# Shaping a helical minibinder against a Fulvivirga DUF3575 protein

The surface our binder covers is a patchwork of strands and loops, with aromatic and aliphatic side chains lying beside charged ones. It belongs to a DUF3575 domain-containing protein from Fulvivirga. All structures and binding outcomes here are computed predictions, with no measured affinities behind them.

Target sequence: MRILEYTISLILIVYSLNASAQVDSIATDSSRVNKFKPTGVRVGLDLVSLGQGVVDKGLSAITQADVRQWKISADIDFYRYFLNIEYGIFERQWNGPNDASIYQNEGNFFKIGPDINFLHRDPDQSALFFGIRYAQANYEDRLVYDYTSDFWGNGTESLENSTLTSRWYELTTGLKVKLYKFIWSGYTARFKFSVNDNYSNNELAPLWIPGFGRATEESRWGFEYWIIFKIPFREYTPAPKRKD

Starting binder, 65 residues: DKLEKEYKKYLRKKVVKVWDKYIDDPEYSKNSEKGNKKFEKEFLEIVKKKGEKKFLKELKKLKKK

Computed backbone of the complex, before any changes:
Amino acid sequence: MRILEYTISLILIVYSLNASAQVDSIATDSSRVNKFKPTGVRVGLDLVSLGQGVVDKGLSAITQADVRQWKISADIDFYRYFLNIEYGIFERQWNGPNDASIYQNEGNFFKIGPDINFLHRDPDQSALFFGIRYAQANYEDRLVYDYTSDFWGNGTESLENSTLTSRWYELTTGLKVKLYKFIWSGYTARFKFSVNDNYSNNELAPLWIPGFGRATEESRWGFEYWIIFKIPFREYTPAPKRKD
Amino acid sequence: DKLEKEYKKYLRKKVVKVWDKYIDDPEYSKNSEKGNKKFEKEFLEIVKKKGEKKFLKELKKLKKK
């Protein structure tokens, strides 16, 4: 709880300081002819998702079914703006008590949307961005449980949904920092909201939505840490500093 | 036959509820002994003989109304 509050506060403080500094730059940049000409493509891998699996199960978790969680991103760098695409694979099994129950969820999701970079003038090519995403997950799930009954005998129930689609929107903000040459790192904070699902036609709602989280929540925060590789199309030329 | 369907429907609702309660719980996510024991207790109260008893008690209440 407190860590989230401090993280949000820090992001807001950084955003406020940089937004103030960037207002004048935005106004003066409206005359640039090539502000939408791409400078490169960045491809990223979410280390939080992979790290959780590796800590729990070792390196085999990267490819192991029922624990496999991969999220990659790509953005096209248009100097001031980014066009962002994200894709994830989600396979997870939750084990209930004493192996009497399991919940399995597997699917994929994508997210797409624009970012605005408030540090486009940074000589070190750092980015402080804000953006919006449209997100969609396609997935299936299965809930299995054993029960005992003096009246009807012991049994096992298996509840499955085979074609689930969930849609939502996200507000994103974060940092992208060049570490060395083509290697970058990034931090993303996101607010996920407005979930719209097709499971109202199913007898039972799913428990989890890939890329969003717990299915019964209407909104949810998310945080990622990325390792990023940039393929430049040309040299990044920040705008000149203003003089007194 | 009819009663069995109602019992399975009752179980289904209760099992989904307890799973929803614990699927994103930090103690369960960390695979802690404390979190696992809480989930186990509530889950077994639903799927074992205690749960059958609770179903029959609730059914008796509905018949009285």

The binder's first helix runs from target Trp152, past Tyr147 and Tyr145, toward Trp94 and Leu207. Its third helix lies against the target loops carrying Pro97 and Ser149. Each design mutates the incumbent, the best binder so far, and is compared with it.

## 1. W19Y, N36R, K38D

The predicted effect of these mutations is neutral, so the starting binder remains the incumbent. In the first helix, Tyr19 gives up tryptophan's contacts with target Trp94 through Gly96, but keeps the hydrogen bond to Ser101 and adds one to the Ile102 backbone. The binder's loop residue Arg36 newly bonds to the backbone of target Asn95 and Gly96, while position 38 stays disengaged. Polar gains may offset lost packing.

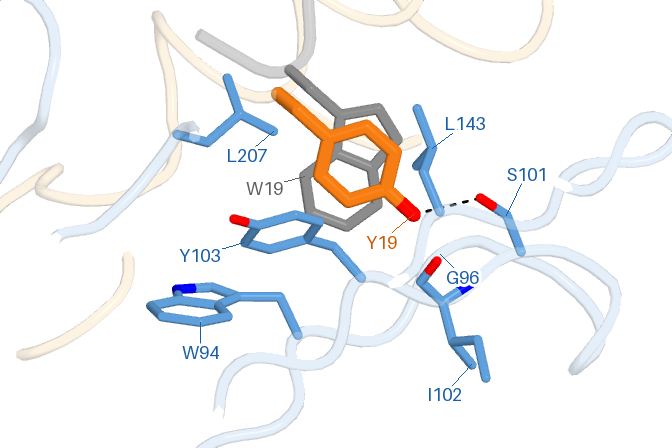
W19Y beside target Trp94, Ser101, Ile102 and Tyr103, with the old side chain gray, the new one orange and target residues blue. These views use one predicted model apiece and draw its polar contacts as dashes; some don't hold up in repeat predictions, and the text doesn't count them.

## 2. E4Y, F39W, V47D

Together these are predicted to destabilize the complex greatly, and none is kept. Binder Tyr4 gains a hydrogen bond to target Tyr147, and Trp39 preserves phenylalanine's contacts. In the third helix, Asp47 loses valine's backbone hydrogen bond with target Thr148 and sets a charge against Tyr147. Stripping water from that carboxylate is a plausible cost.

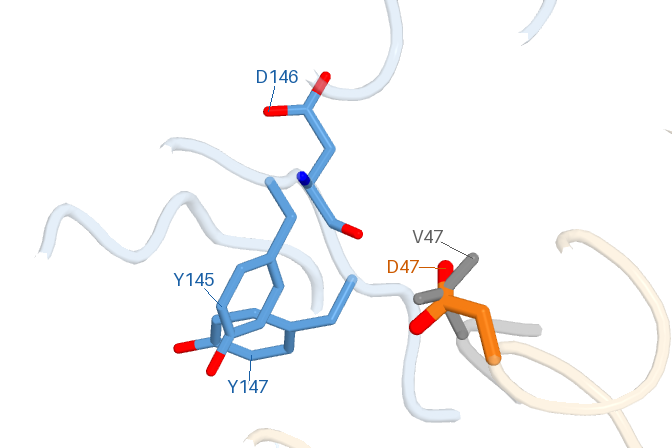
V47D with target Tyr145, Asp146 and Tyr147.

## 3. E4K, L11I, K21R, F43D

The predicted effect is negative, and the incumbent stays. Binder Phe43 nestles among target Pro97, Ser101 and Tyr145, whereas the small, charged Asp43 finds no lasting partner. Ile11 only grazes the Tyr147 ring that leucine rests against, and positions 4 and 21 behave much as before. Lost hydrophobic packing is the likely explanation.

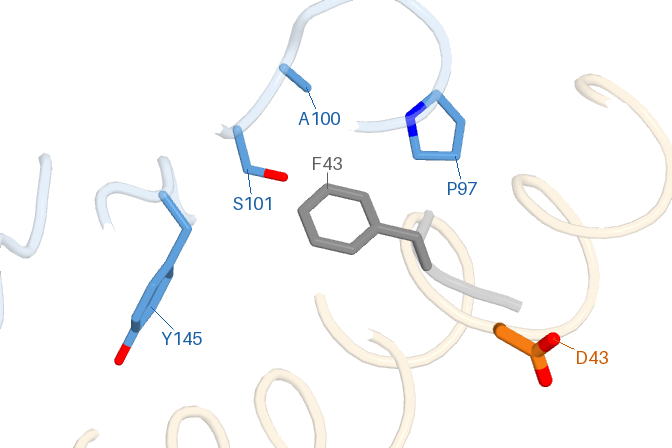
F43D with target Pro97, Ala100, Ser101 and Tyr145.

## 4. E4R, K8G, L11P, L44K

This design has a strongly negative predicted effect and is dropped. No reliable bound arrangement emerges, so we can reason only from the old contacts. Glycine cannot make binder Lys8's salt bridge with target Glu157, and proline displaces Leu11 from beside Tyr147. Both residues also tend to disrupt helices, so the first helix itself may suffer.

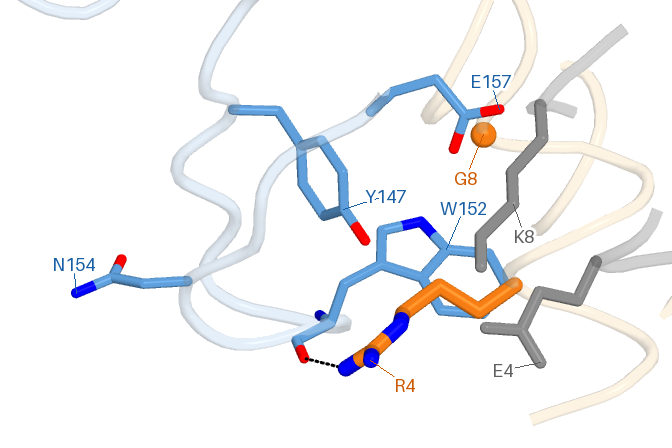
E4R and K8G with target Tyr147, Trp152 and Glu157.

## 5. L11H, Y28N, V47N

These mutations are predicted to destabilize the complex, leaving the incumbent in place. Binder His11 touches target Tyr145 and Tyr147, and Asn47 adds a hydrogen bond to the Asp146 backbone. In the second helix, Asn28 loses tyrosine's bond to the target Asn95 backbone. That loss may matter, as may exchanging two nonpolar neighbors of Tyr147 for polar ones.

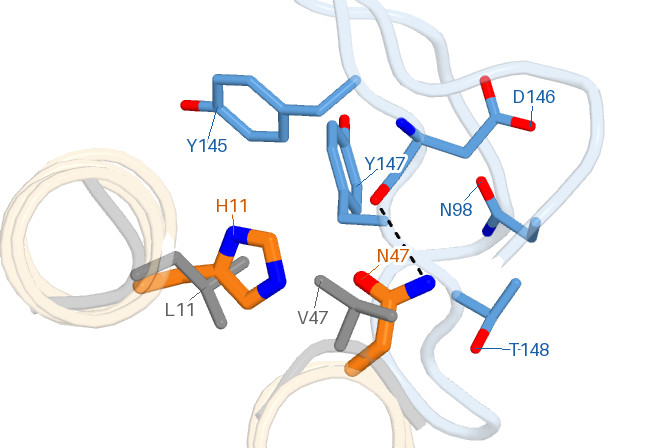
V47N and L11H with target Tyr145, Asp146, Tyr147 and Thr148.

## 6. E4R, Y7R, R12F, I23H

A large destabilization is predicted, and the design, which cannot be placed on the target with confidence, is discarded. In the incumbent, Tyr7 lies against target Tyr147 and Trp152, Arg12 pairs with Glu157 and Glu203, and Ile23 sits among Trp94, Tyr103, Leu207 and Trp208. The mutations probably mismatch these sites, offering polar groups to hydrophobic patches and an uncharged ring to the acids.

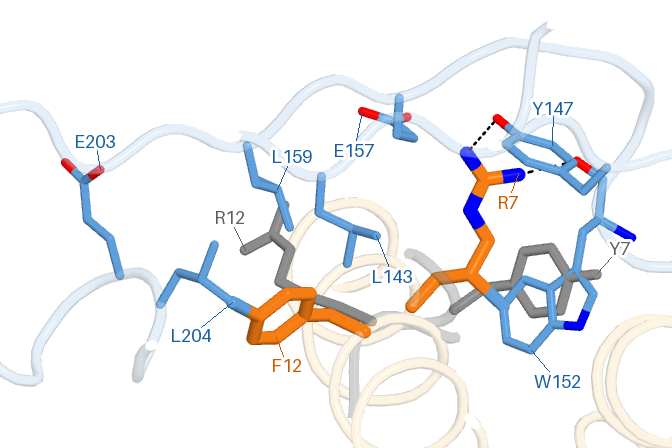
R12F and Y7R with target Tyr147, Trp152, Glu157 and Glu203.

## 7. K8A, L11Y, F43L, E52R

Here the predicted effect is strongly negative, and nothing carries forward. Binder Ala8 forfeits the salt bridge to target Glu157, and Leu43 retains only Pro97 of phenylalanine's partners. Tyr11 adds a hydrogen bond to the target Asp146 backbone. Arg52 turns a repulsion with target Asp150 into a salt bridge, but abandons glutamate's hydrogen bonds to Ser149 and the neighboring backbone. An attractive new charge pair evidently does not ensure a net gain.

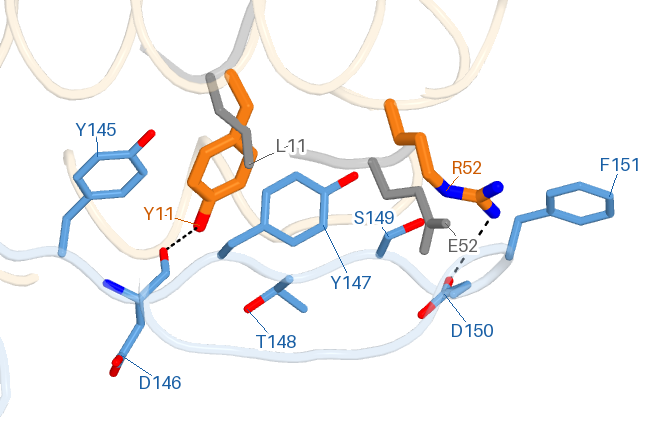
E52R and L11Y with target Asp146, Tyr147, Ser149 and Asp150.

## 8. L3M, V16H, W19Y, E40D

This combination is predicted to stabilize the complex and becomes the incumbent. Where valine touches target Leu204, binder His16 contacts Ala205 and Leu207 and hydrogen-bonds to the Ala205 backbone. Tyr19 again bonds to target Ser101 and Ile102. Met3 keeps the contact with target Trp152, while Asp40 stays against Pro97 but loses the bond to Asn98. Since W19Y also appears in neutral design 1, His16 is a tempting explanation, though no design isolates it.

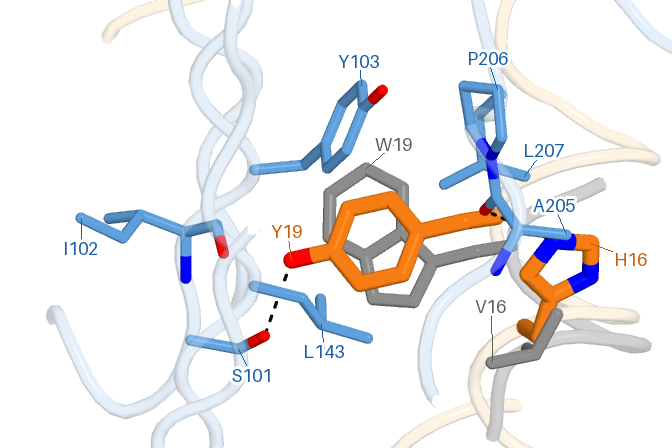
W19Y and V16H with target Ser101, Ile102, Ala205 and Leu207.

## 9. S32P, N36R, K49L

Predicted stability is essentially unchanged, so design 8 remains the incumbent. Binder Leu49 trades lysine's salt bridge with target Asp150 for packing along Thr148 through Asp150. Arg36 again reaches the backbone of target Asn95 and Gly96, and Pro32, in a binder loop, makes no persistent contact. These exchanges may cancel or simply matter little.

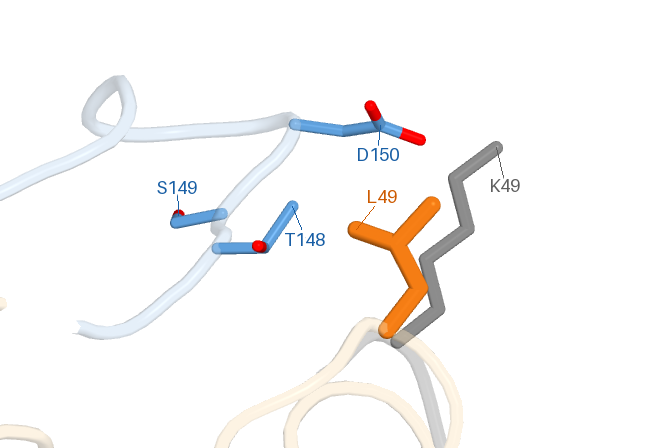
K49L with target Thr148, Ser149 and Asp150.

## 10. L11F, N36D, D40E

The model predicts a severe destabilization and offers no dependable complex, so the incumbent stands. D40E merely restores the starting residue, and binder Asn36 has no stable target partner. Suspicion falls on Leu11, whose place against target Tyr145 and Tyr147 may not suit a rigid ring, although the added charge at position 36 could contribute.

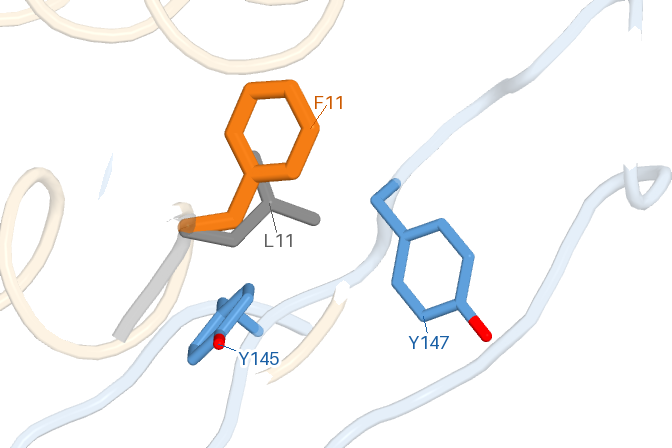
L11F with target Tyr145 and Tyr147.

## 11. S29K, K48G, K49S

The predicted effect is neutral, and these mutations are not retained. Binder Lys29 engages target Arg92 more closely than serine does, but brings positive charge near Arg220. Position 48 remains marginal, and Ser49 loses the salt bridge to target Asp150. As in design 9, that bridge appears dispensable.

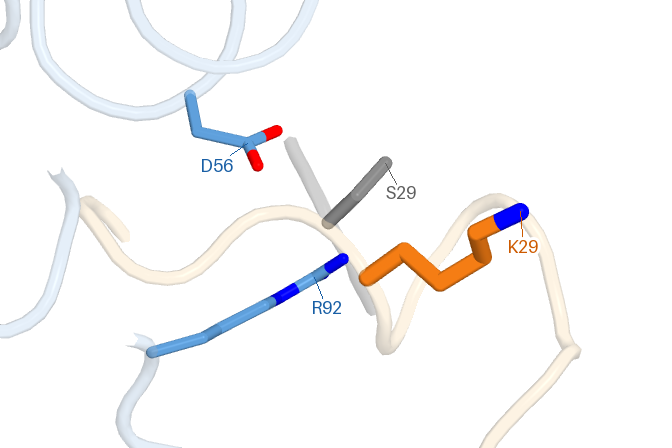
S29K with target Asp56 and Arg92.

## 12. Y7F, Y28M, S32P

The predicted effect is positive, making this the new incumbent. Without the hydroxyl, binder Phe7 keeps target Tyr147 and Trp152 and also touches Ser149. Met28 stays against target Trp94 and now bonds to Asn95 through its own backbone. Pro32 makes only glancing contacts, but nearby Ser29 and Lys30 form new ones with target Asp56, Lys57 and Gln93. The binder's middle segment may be better seated, though credit belongs to the set.

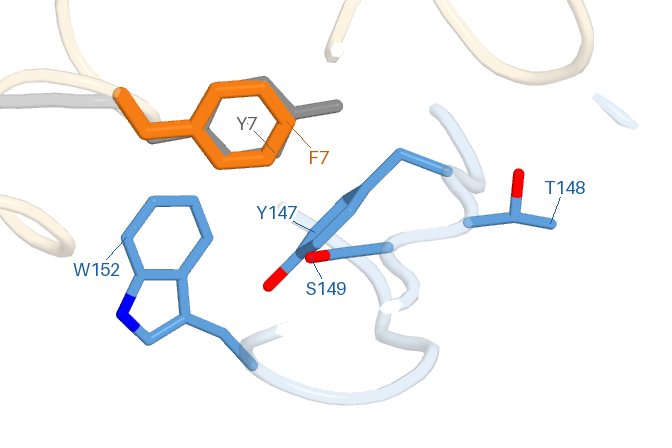
Y7F with target Tyr147, Ser149 and Trp152.

## 13. E4F, H16F, E33I, E52T

These mutations are predicted to destabilize the complex sharply and are set aside. Binder Phe4 and Ile33 gain packing, around target Tyr147 and Trp94 respectively. However, Phe16 loses histidine's hydrogen bond to target Ala205, Ile33 loses a backbone bond with Asn98, and Thr52 keeps Ser149 but not the backbone of Asp150 and Phe151. Extra nonpolar contact seems a poor substitute for these bonds.

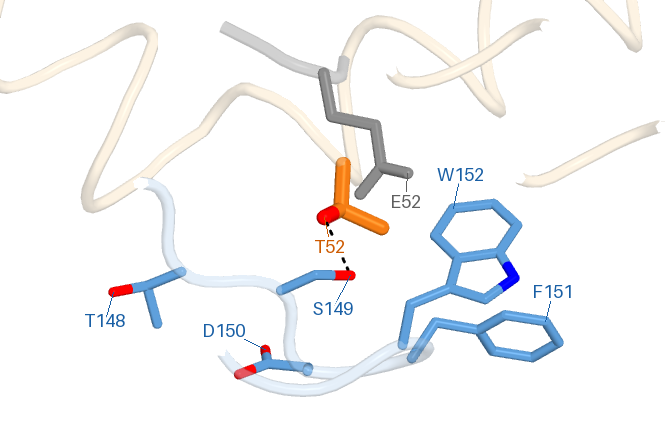
E52T with target Ser149, Asp150, Phe151 and Trp152.

## 14. V15I, D20Q, N31V

With a negative predicted effect, this design leaves the incumbent unchanged. Binder Ile15 preserves valine's contacts with target Leu143 and Tyr145. Neutral Gln20 loses aspartate's salt bridge to target Arg214 and hydrogen bond to Thr216, and Val31 loses a backbone bond to Asn95. Binder Tyr19 also sheds its hydrogen bonds, suggesting a wider loosening of polar contacts.

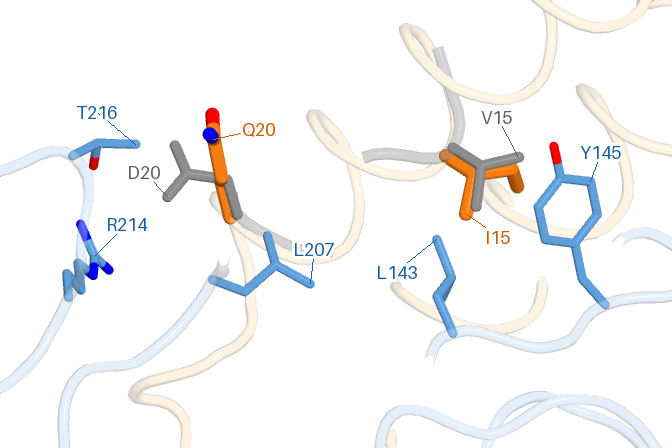
D20Q and V15I with target Leu143, Tyr145, Arg214 and Thr216.

## 15. D25S, N36R, K49L

The complex is predicted to be destabilized, so these mutations are left behind. Binder Ser25 loses the backbone hydrogen bond that Asp25 makes to target Arg92. Arg36 gains bonds to the backbone of target Thr63 and Asn95, and Leu49 to that of Thr148 and Asp150. N36R and K49L also occur in neutral design 9, which points toward D25S, but the incumbent has changed since then.

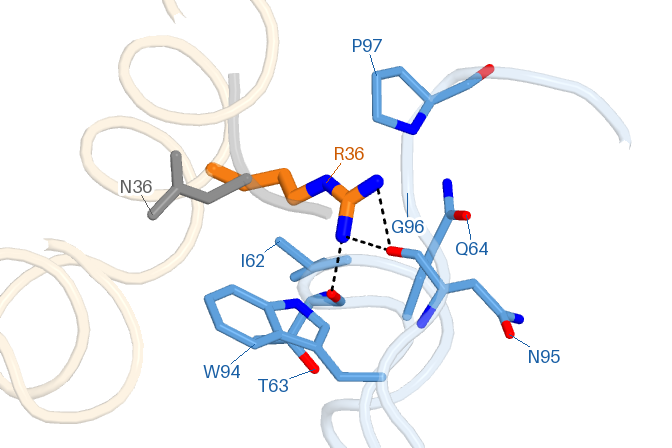
N36R with target Thr63, Gln64 and Asn95.

## 16. M3V, R12K, V15W, V47Y

The predicted effect is strongly negative, with no credible binding geometry, and the incumbent holds. Bulky rings replace binder Val15, beside target Leu143 and Tyr145, and Val47, beside Tyr147, so crowding is a reasonable guess. Lys12 keeps arginine's charge but may not reproduce its fit against target Leu159 and Glu203.

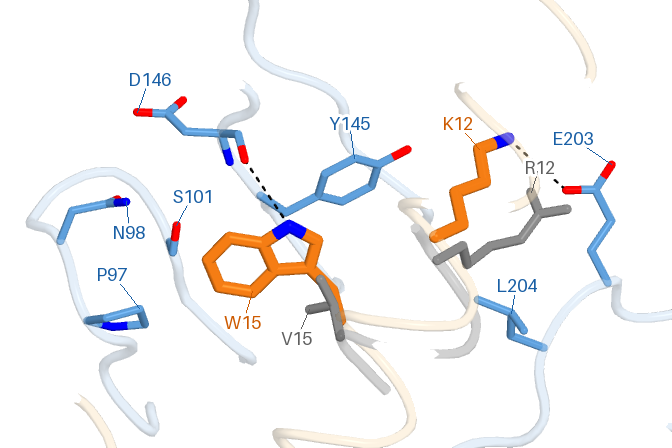
V15W and R12K with target Tyr145, Glu203 and Leu204.

## What this target asks of a binder

Design 12 is the overall best, carrying L3M, Y7F, V16H, W19Y, Y28M, S32P and E40D. Its interface is modelled confidently, and it is predicted to be much more stable in complex than the starting binder.

Final sequence: DKMEKEFKKYLRKKVHKVYDKYIDDPEMSKNPEKGNKKFDKEFLEIVKKKGEKKFLKELKKLKKK

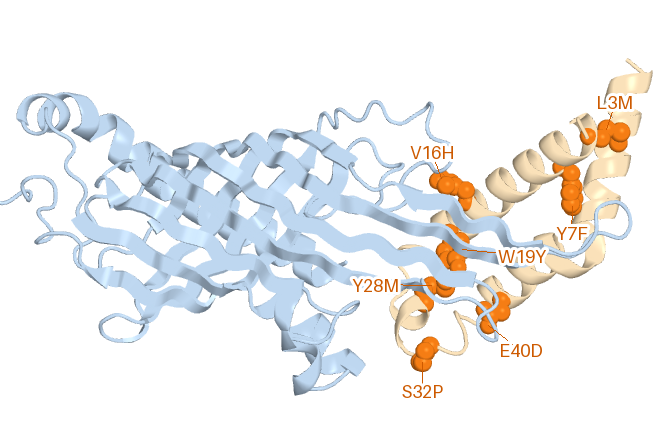
The final complex, with the target pale blue, the binder pale orange and side chains that differ from the start as orange spheres.

Because mutations arrive in groups, preferences at single positions remain inferences. The predictions favor a closely fitted hydrophobic core: binder Phe7 against target Tyr147 and Trp152, compact Leu11, Val15 and Val47 along Tyr145 and Tyr147, Phe43 beside Pro97, and Ile23 and Met28 against Trp94.

Around that core they favor specific polar partners. Binder His16, Tyr19 and Glu52 hydrogen-bond to the target backbone, basic Lys8 and Arg12 face target Glu157 and Glu203, and acidic Asp20 pairs with target Arg214. The binder's middle segment contributes backbone bonds to target Arg92 and Asn95, while position 49 appears more tolerant.

The predictions disfavor rings or polar groups at binder positions 11 and 47, a smaller side chain at 43, and helix breakers within the first helix. They also caution against trading established hydrogen bonds to the target backbone for extra bulk or a new salt bridge.